# Nanobody mutations against a Caenorhabditis SKP1 domain protein

The target is a SKP1 component dimerisation domain-containing protein from Caenorhabditis.

Target sequence: MPSCEIKIKFNDSNELITLTDAEVIKKLPVIERAISCSGFDWEERDVKMEEPTGLDFPKHAGDFLLAHLDKYKRVSHEEASSVNPAERFPEANALSLDQLRPCLELANYLEAIDFMHCMGFVIAKKLEKCTVEECAAFFGVPHDPNANYFDESSGYVQVPAANQPSSSNA

Starting nanobody, numbered sequentially like the target: QVQLQESGGGLVQPGGSLRLSCAASGSISSFIAIGWYRQVPGKERELVATIIGADSTRFADSARGRFTISRGNAKNTVYLQMNNLKPEDTAVYYCWSFTIGYGVTTTWGQGTQVTVSS

The two are predicted to dock like this:
């Protein structure tokens, strides 16, 4: 009986989500490594991680990721121009860009690479229908939002001091 | 992961043309978007032109009809062809990308100066 209890808490909800499905956990390398580093095997039913893992992401992104992680398959390079997102990813296609962005960011954080590429594909297809101003708003680069998301110490240096123009002061 | 290097800026007379190049280092199988911002002194950055997904392009109104954006080879170079340049096009032009690779990343080049002198 494969079981492990990992509790997850998102930044906008007091509700804990319990992960017990080994197939889901294997698709979330960050979670899997946390279990392995603790010496646990998800086949042990009495193994519980007592403290919830806090994720600095909205719950709706977590719910969406967990609901679709198994069924969403990455679009290959060869088929990308011919795939209709409404048919391939209908649930993601129904989300707005504002709802999709945190799904992409959460997938990146959890290293759910295939799901991340699915989110990126749907986002790109939606941006293809946007004005340049709407695209710029989605990219959010001039905005000083949440330094945690792309801060120089925790992620790729998107803004080394030499490369970011001064008008984008954060 | 990805580094961007611009070239092709310079001084040009009104009505002239320049072609900016952006070379991406590191092999990336997909960009969500890659393109060009510009910054006029004293103003905020402006997205001028972008390629979204494989081939979709978008342009700011100020650039439409005068600028084109294209890829060179499959993924390594992006060009901004700027025709009929005007003094108000004077700016630092930045190559920029929003990419998927070993994570979601935003990358900026160092910028290249375009000056259209009247």

All structures and binding effects here are computed, not measured.

## Round 1: p.Ile52Val + p.Ala54Gly

The predicted affinity of p.Ile52Val + p.Ala54Gly comes out ahead of the starting binder's. In CDR2, Val52 keeps isoleucine's packing against target Leu127 and Glu128 but gives up Ala124. Position 54, previously without a steady contact, now hydrogen-bonds to Glu128 through its backbone. A smaller side chain and a flexible glycine may let the loop settle closer. The pair becomes the working design.

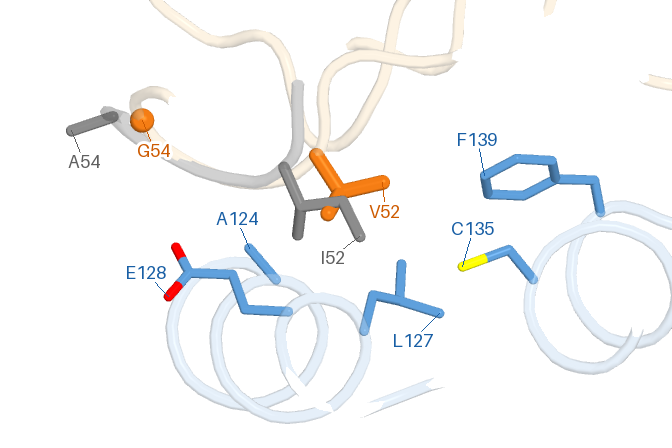
p.Ile52Val + p.Ala54Gly near target Ala124, Leu127 and Glu128, with old side chains gray, new ones orange and target residues blue. These views use one predicted model apiece and draw its polar contacts as dashes; the text follows the consensus of the predictions, so the two can differ.

## Round 2: p.Ser56Thr + p.Arg58Tyr + p.Val104Ala

For p.Ser56Thr + p.Arg58Tyr + p.Val104Ala, the predicted verdict is a badly impaired binder. In the working design, Ser56 rests on target Glu128, Arg58 hydrogen-bonds to the backbone of Glu128 and Cys130, and CDR3's Val104 sits against target Leu104, Asn108 and Met116. The variant cannot be placed reliably, so its contacts are unknown. It is dropped.

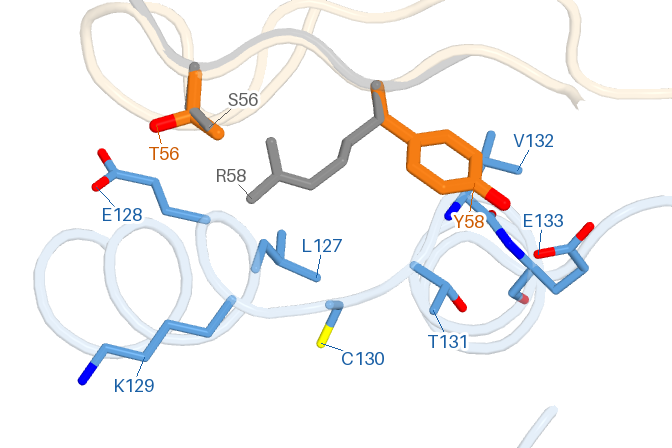
p.Ser56Thr and p.Arg58Tyr, laid onto the earlier pose, near target Glu128, Cys130 and Val132.

## Round 3: p.Trp96Leu

As a result of p.Trp96Leu, predicted affinity decreases. Leucine at the base of CDR3 still meets target Phe139, but the binder shifts. Despite new contacts elsewhere, Gly101 loses its backbone hydrogen bond to target His117, and Val104 leaves target Met116. The broad indole ring probably helps position the loop, and Trp96 stays.

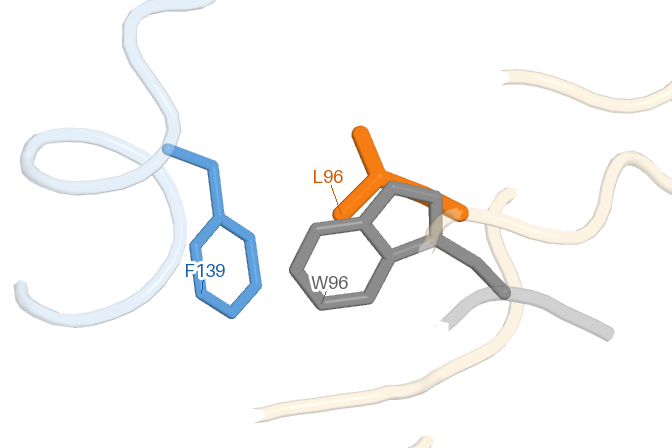
p.Trp96Leu beside target Phe139.

## Round 4: p.Val52Thr + p.Gly101Tyr + p.Tyr102Phe

The p.Val52Thr + p.Gly101Tyr + p.Tyr102Phe variant comes out far behind in predicted affinity. Thr52 keeps target Glu128 but loses Leu127, plausibly because a hydroxyl suits that greasy neighbor less than a methyl. In CDR3, Tyr101 lacks glycine's bond to target His117, and Phe102 loses tyrosine's faint contacts. The pose shifts too, and the causes cannot be separated. None is kept.

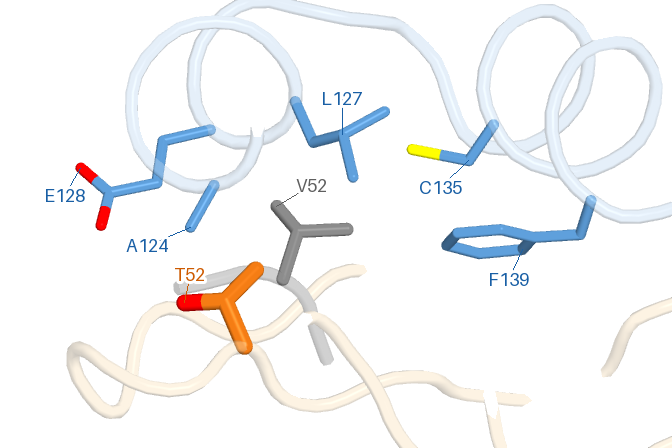
p.Val52Thr near target Leu127 and Glu128.

## Round 5: p.Phe59Tyr + p.Phe98Leu + p.Gly101Asp

The modelled verdict on p.Phe59Tyr + p.Phe98Leu + p.Gly101Asp is a roughly equivalent binder. Either ring at 59 only grazes target Val132. Phe98 lies against target Leu104, Phe138 and Phe139, whereas Leu98 just brushes Phe138. The backbone bonds from binder positions 101 and 54 also disappear. The contacts do not explain why so much loss is tolerated. The working design stands.

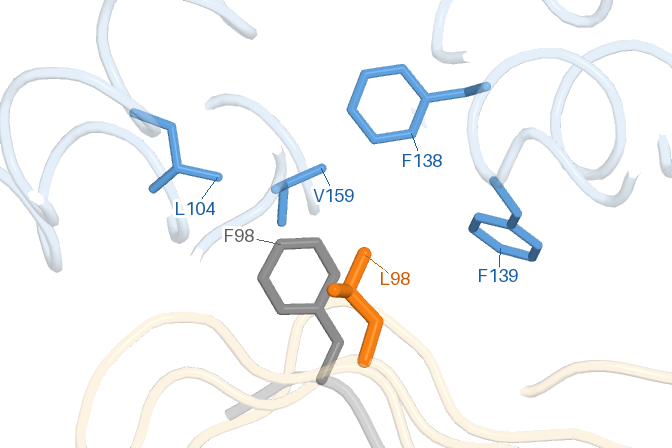
p.Phe98Leu near target Leu104, Phe138 and Phe139.

## Round 6: p.Ser30Gly + p.Val52Leu + p.Arg58Tyr

With p.Ser30Gly + p.Val52Leu + p.Arg58Tyr, predicted affinity falls sharply. The binder adopts a different pose. Leu52 moves to target Gly120, Ile123, Ala124 and Phe139, while Tyr58 takes over Leu127 and Glu128 without arginine's hydrogen bonds. CDR1 position 30 is marginal in both poses. The added hydrophobic packing apparently cannot replace the original CDR2 arrangement, and the set is discarded.

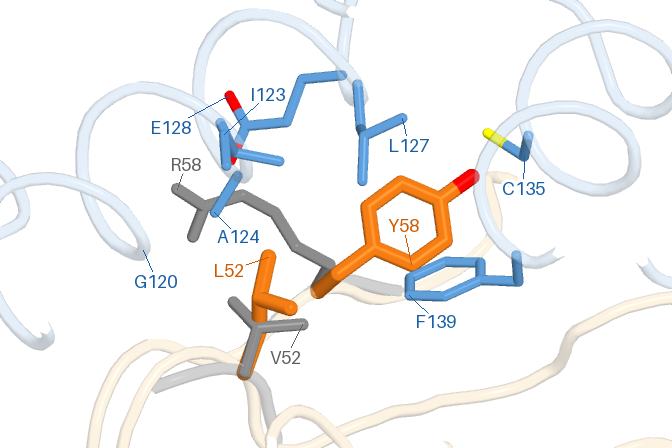
p.Val52Leu and p.Arg58Tyr near target Ile123, Leu127 and Glu128, with the old binder laid onto the new pose.

## Round 7: p.Ala33Met + p.Tyr102Ile

Against the working design, p.Ala33Met + p.Tyr102Ile trails far behind in computed affinity. CDR1's Ala33 fits against target Phe139, but methionine reaches to Leu127 and Cys135 instead. The binder shifts, and its framework Leu47 also loses Phe139. Position 102 stays peripheral, so crowding at 33 is the likelier cause, though it is not tested alone. Neither mutation is kept.

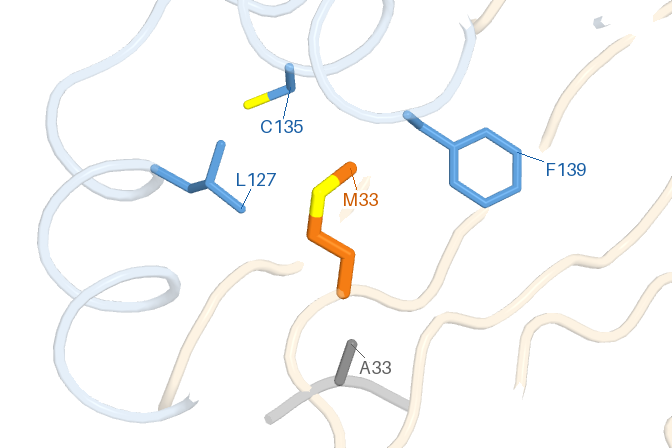
p.Ala33Met among target Leu127, Cys135 and Phe139.

## Round 8: p.Arg58Tyr

For p.Arg58Tyr alone, the prediction is a severely impaired binder. Tyrosine hydrogen-bonds to the backbone of target Glu128 and Lys129, but loses arginine's bond to Cys130 and its packing on Val132. The shift pulls binder Leu47 off target Ala136 and Phe139. A rigid, neutral ring seems a poor substitute for a flexible cation at this helix end, and may account for much of rounds 2 and 6. It is not retained.

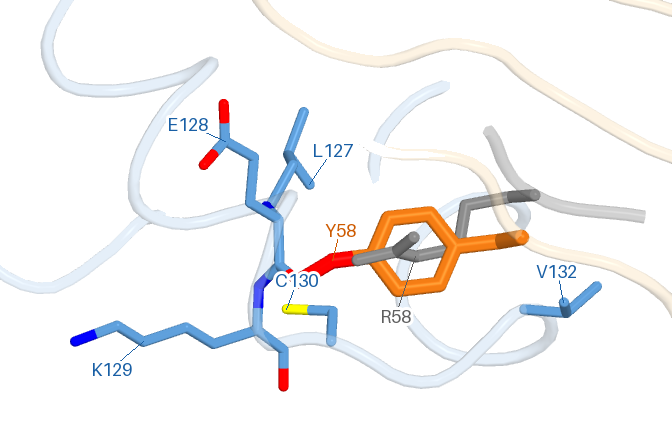
p.Arg58Tyr near target Glu128, Lys129, Cys130 and Val132.

## Round 9: p.Ser29Gln + p.Val52Ile + p.Ser56Asp

As a result of p.Ser29Gln + p.Val52Ile + p.Ser56Asp, expected affinity drops steeply. Asp56 puts a negative charge beside target Glu128, where serine was neutral, so repulsion is a plausible cause. Ile52 trades Glu128 for Ala124, and Gln29 loses serine's light touch on target His77. The backbone bonds of binder Gly54 and Gly101 go as well. The working design is unchanged.

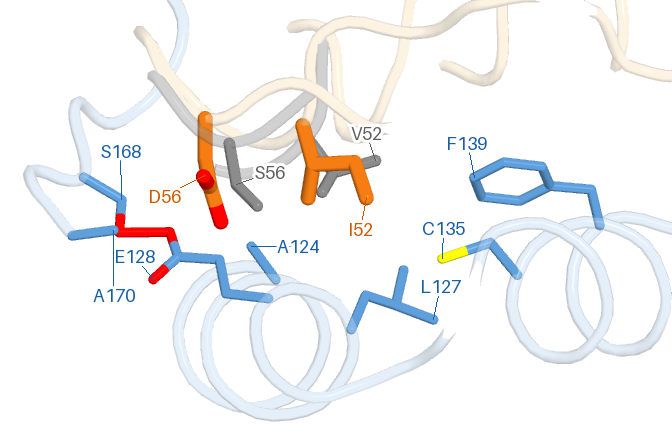
p.Val52Ile and p.Ser56Asp near target Ala124, Leu127 and Glu128.

## Round 10: p.Arg58Lys

The predicted affinity of p.Arg58Lys comes out ahead of the working design's. Lysine preserves the hydrogen bonds to the backbone of target Glu128 and Cys130 and the contact with Val132, and it also packs against Glu128. Binder Ser56 gains a bond to the Glu128 backbone. The slimmer cation probably fits more snugly while still satisfying the exposed carbonyls. Lys58 is carried forward.

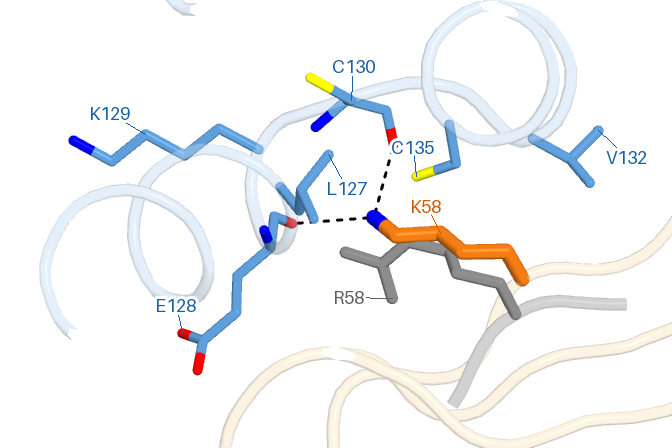
p.Arg58Lys near target Glu128, Cys130 and Val132.

## Round 11: p.Gly53Ile + p.Lys58Ile + p.Ile100Tyr

The computed verdict on p.Gly53Ile + p.Lys58Ile + p.Ile100Tyr is a greatly impaired binder. No dependable pose emerges. Isoleucine at 58 cannot make lysine's side-chain hydrogen bonds. The other mutations add bulk where Gly53 skims target Ala124 and Glu128, and where Ile100 lies against target His117 and Gly120. Any of them could contribute, and all are dropped.

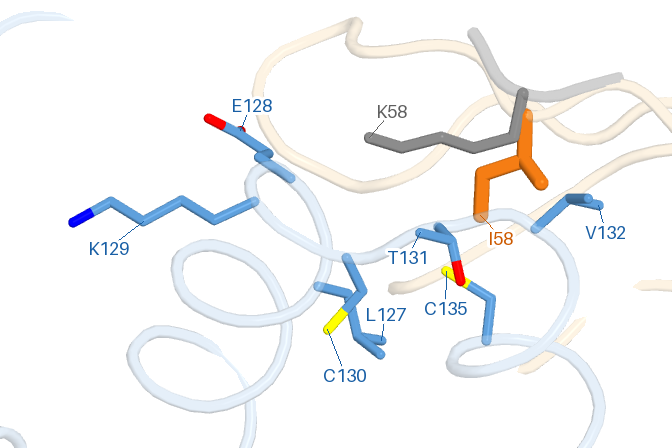
p.Lys58Ile, laid onto the earlier pose, near target Glu128, Cys130 and Val132.

## Round 12: p.Tyr102Glu + p.Gly103Asn + p.Thr106Arg

With p.Tyr102Glu + p.Gly103Asn + p.Thr106Arg, predicted affinity increases. Like the CDR3 residues they replace, Glu102 only grazes target Ile113 and Met116, and Asn103 only grazes Asn108 and Met116. Arg106 loses threonine's packing on target Tyr149 and finds no steady partner. The pose shifts, but the contacts do not explain the gain. All three join the working design.

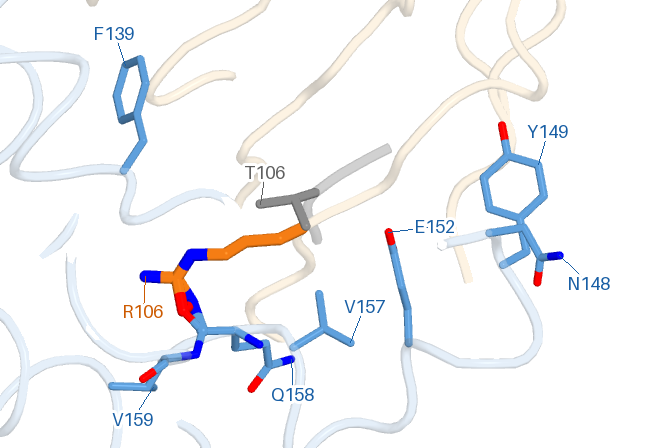
p.Thr106Arg near target Tyr149 and Glu152.

## Round 13: p.Gly53Leu

The p.Gly53Leu variant comes out behind in modelled affinity. Leucine packs against target Ala124, which glycine only skims, and binder Ile32 and Val52 reach it too. However, the shift costs Gly54 its bond to target Glu128 and Ser29 its bond to target Arg74. A side chain here seems to push the loops out of register, so Gly53 stays.

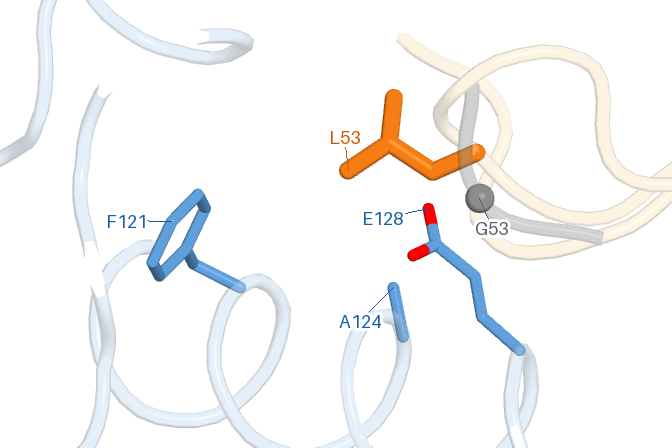
p.Gly53Leu near target Phe121, Ala124 and Glu128.

## Round 14: p.Ser29Thr + p.Ile32Thr + p.Phe59Ile

For p.Ser29Thr + p.Ile32Thr + p.Phe59Ile, the predicted verdict is an impaired binder. In CDR1, Thr29 lacks serine's hydrogen bond to target Arg74, and Thr32 loses isoleucine's packing on target Gly120 and Ile123, a nonpolar surface that probably suits threonine poorly. Position 59 still only brushes target Val132. The set is not kept.

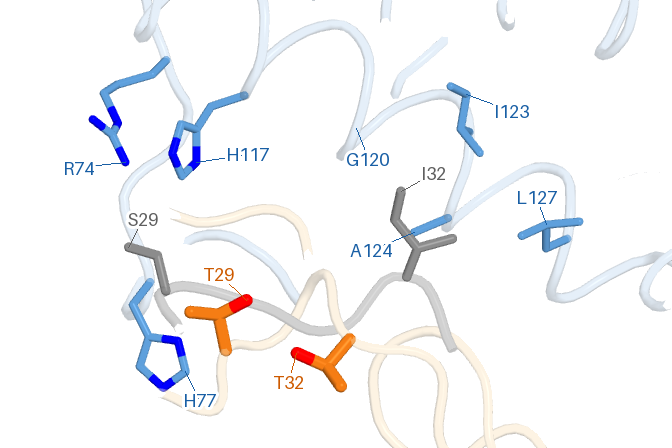
p.Ser29Thr and p.Ile32Thr near target Arg74, Gly120 and Ile123.

## Round 15: p.Ile32Val + p.Ser56Trp

As a result of p.Ile32Val + p.Ser56Trp, predicted affinity decreases. The shorter Val32 touches target Ala124 instead of Gly120 and Ile123. Trp56 keeps serine's contact with target Glu128 and hydrogen-bonds to it, but the pose shifts. Either lost reach at 32 or added bulk at 56 could be responsible, and neither is kept.

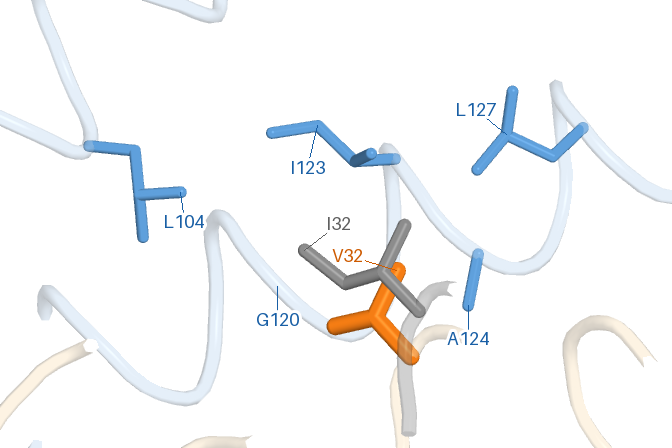
p.Ile32Val near target Gly120, Ile123 and Ala124.

## What this target wants from a binder

The best design carries p.Ile52Val + p.Ala54Gly + p.Arg58Lys + p.Tyr102Glu + p.Gly103Asn + p.Thr106Arg. It has a confidently modelled interface and is predicted to bind far better than the starting nanobody.

Final sequence: QVQLQESGGGLVQPGGSLRLSCAASGSISSFIAIGWYRQVPGKERELVATIVGGDSTKFADSARGRFTISRGNAKNTVYLQMNNLKPEDTAVYYCWSFTIGENVTRTWGQGTQVTVSS

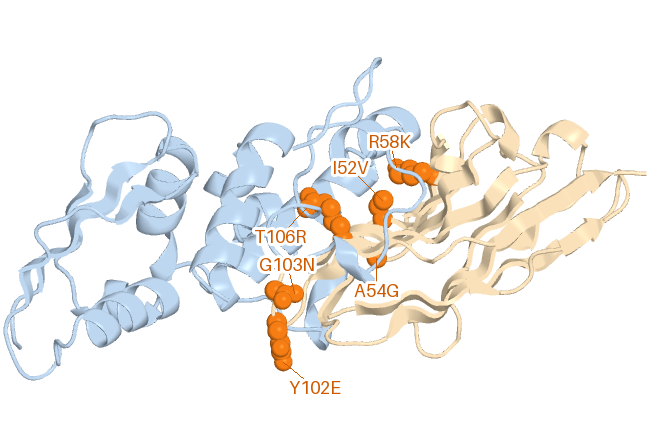
The final complex, with the target pale blue, the binder pale orange and side chains that differ from the start as orange spheres.

The predictions favor a flexible cation at binder position 58, lysine over arginine, bonding to the backbone of target Glu128 and Cys130. They favor a compact CDR2 around it, with Val52, Gly53, Gly54 and a small, neutral Ser56, although only 53 and 58 are tested singly.

Target Phe139 centers a hydrophobic patch met by the binder's small Ala33, aliphatic Leu47 and aromatic Trp96 and Phe98, with leucine tolerated at 98 in one combination. Binder Ile32, Ile100 and Val104 cover the nonpolar helix surfaces nearby, and Ser29 bonds to target Arg74. The peripheral positions 102, 103 and 106 accept polar or charged residues as a group.

The predictions argue against tyrosine at 58, leucine at 96 and bulk at 53. Less directly, they also disfavor a long side chain at 33, a shorter one at 32 and an acid at 56 beside target Glu128.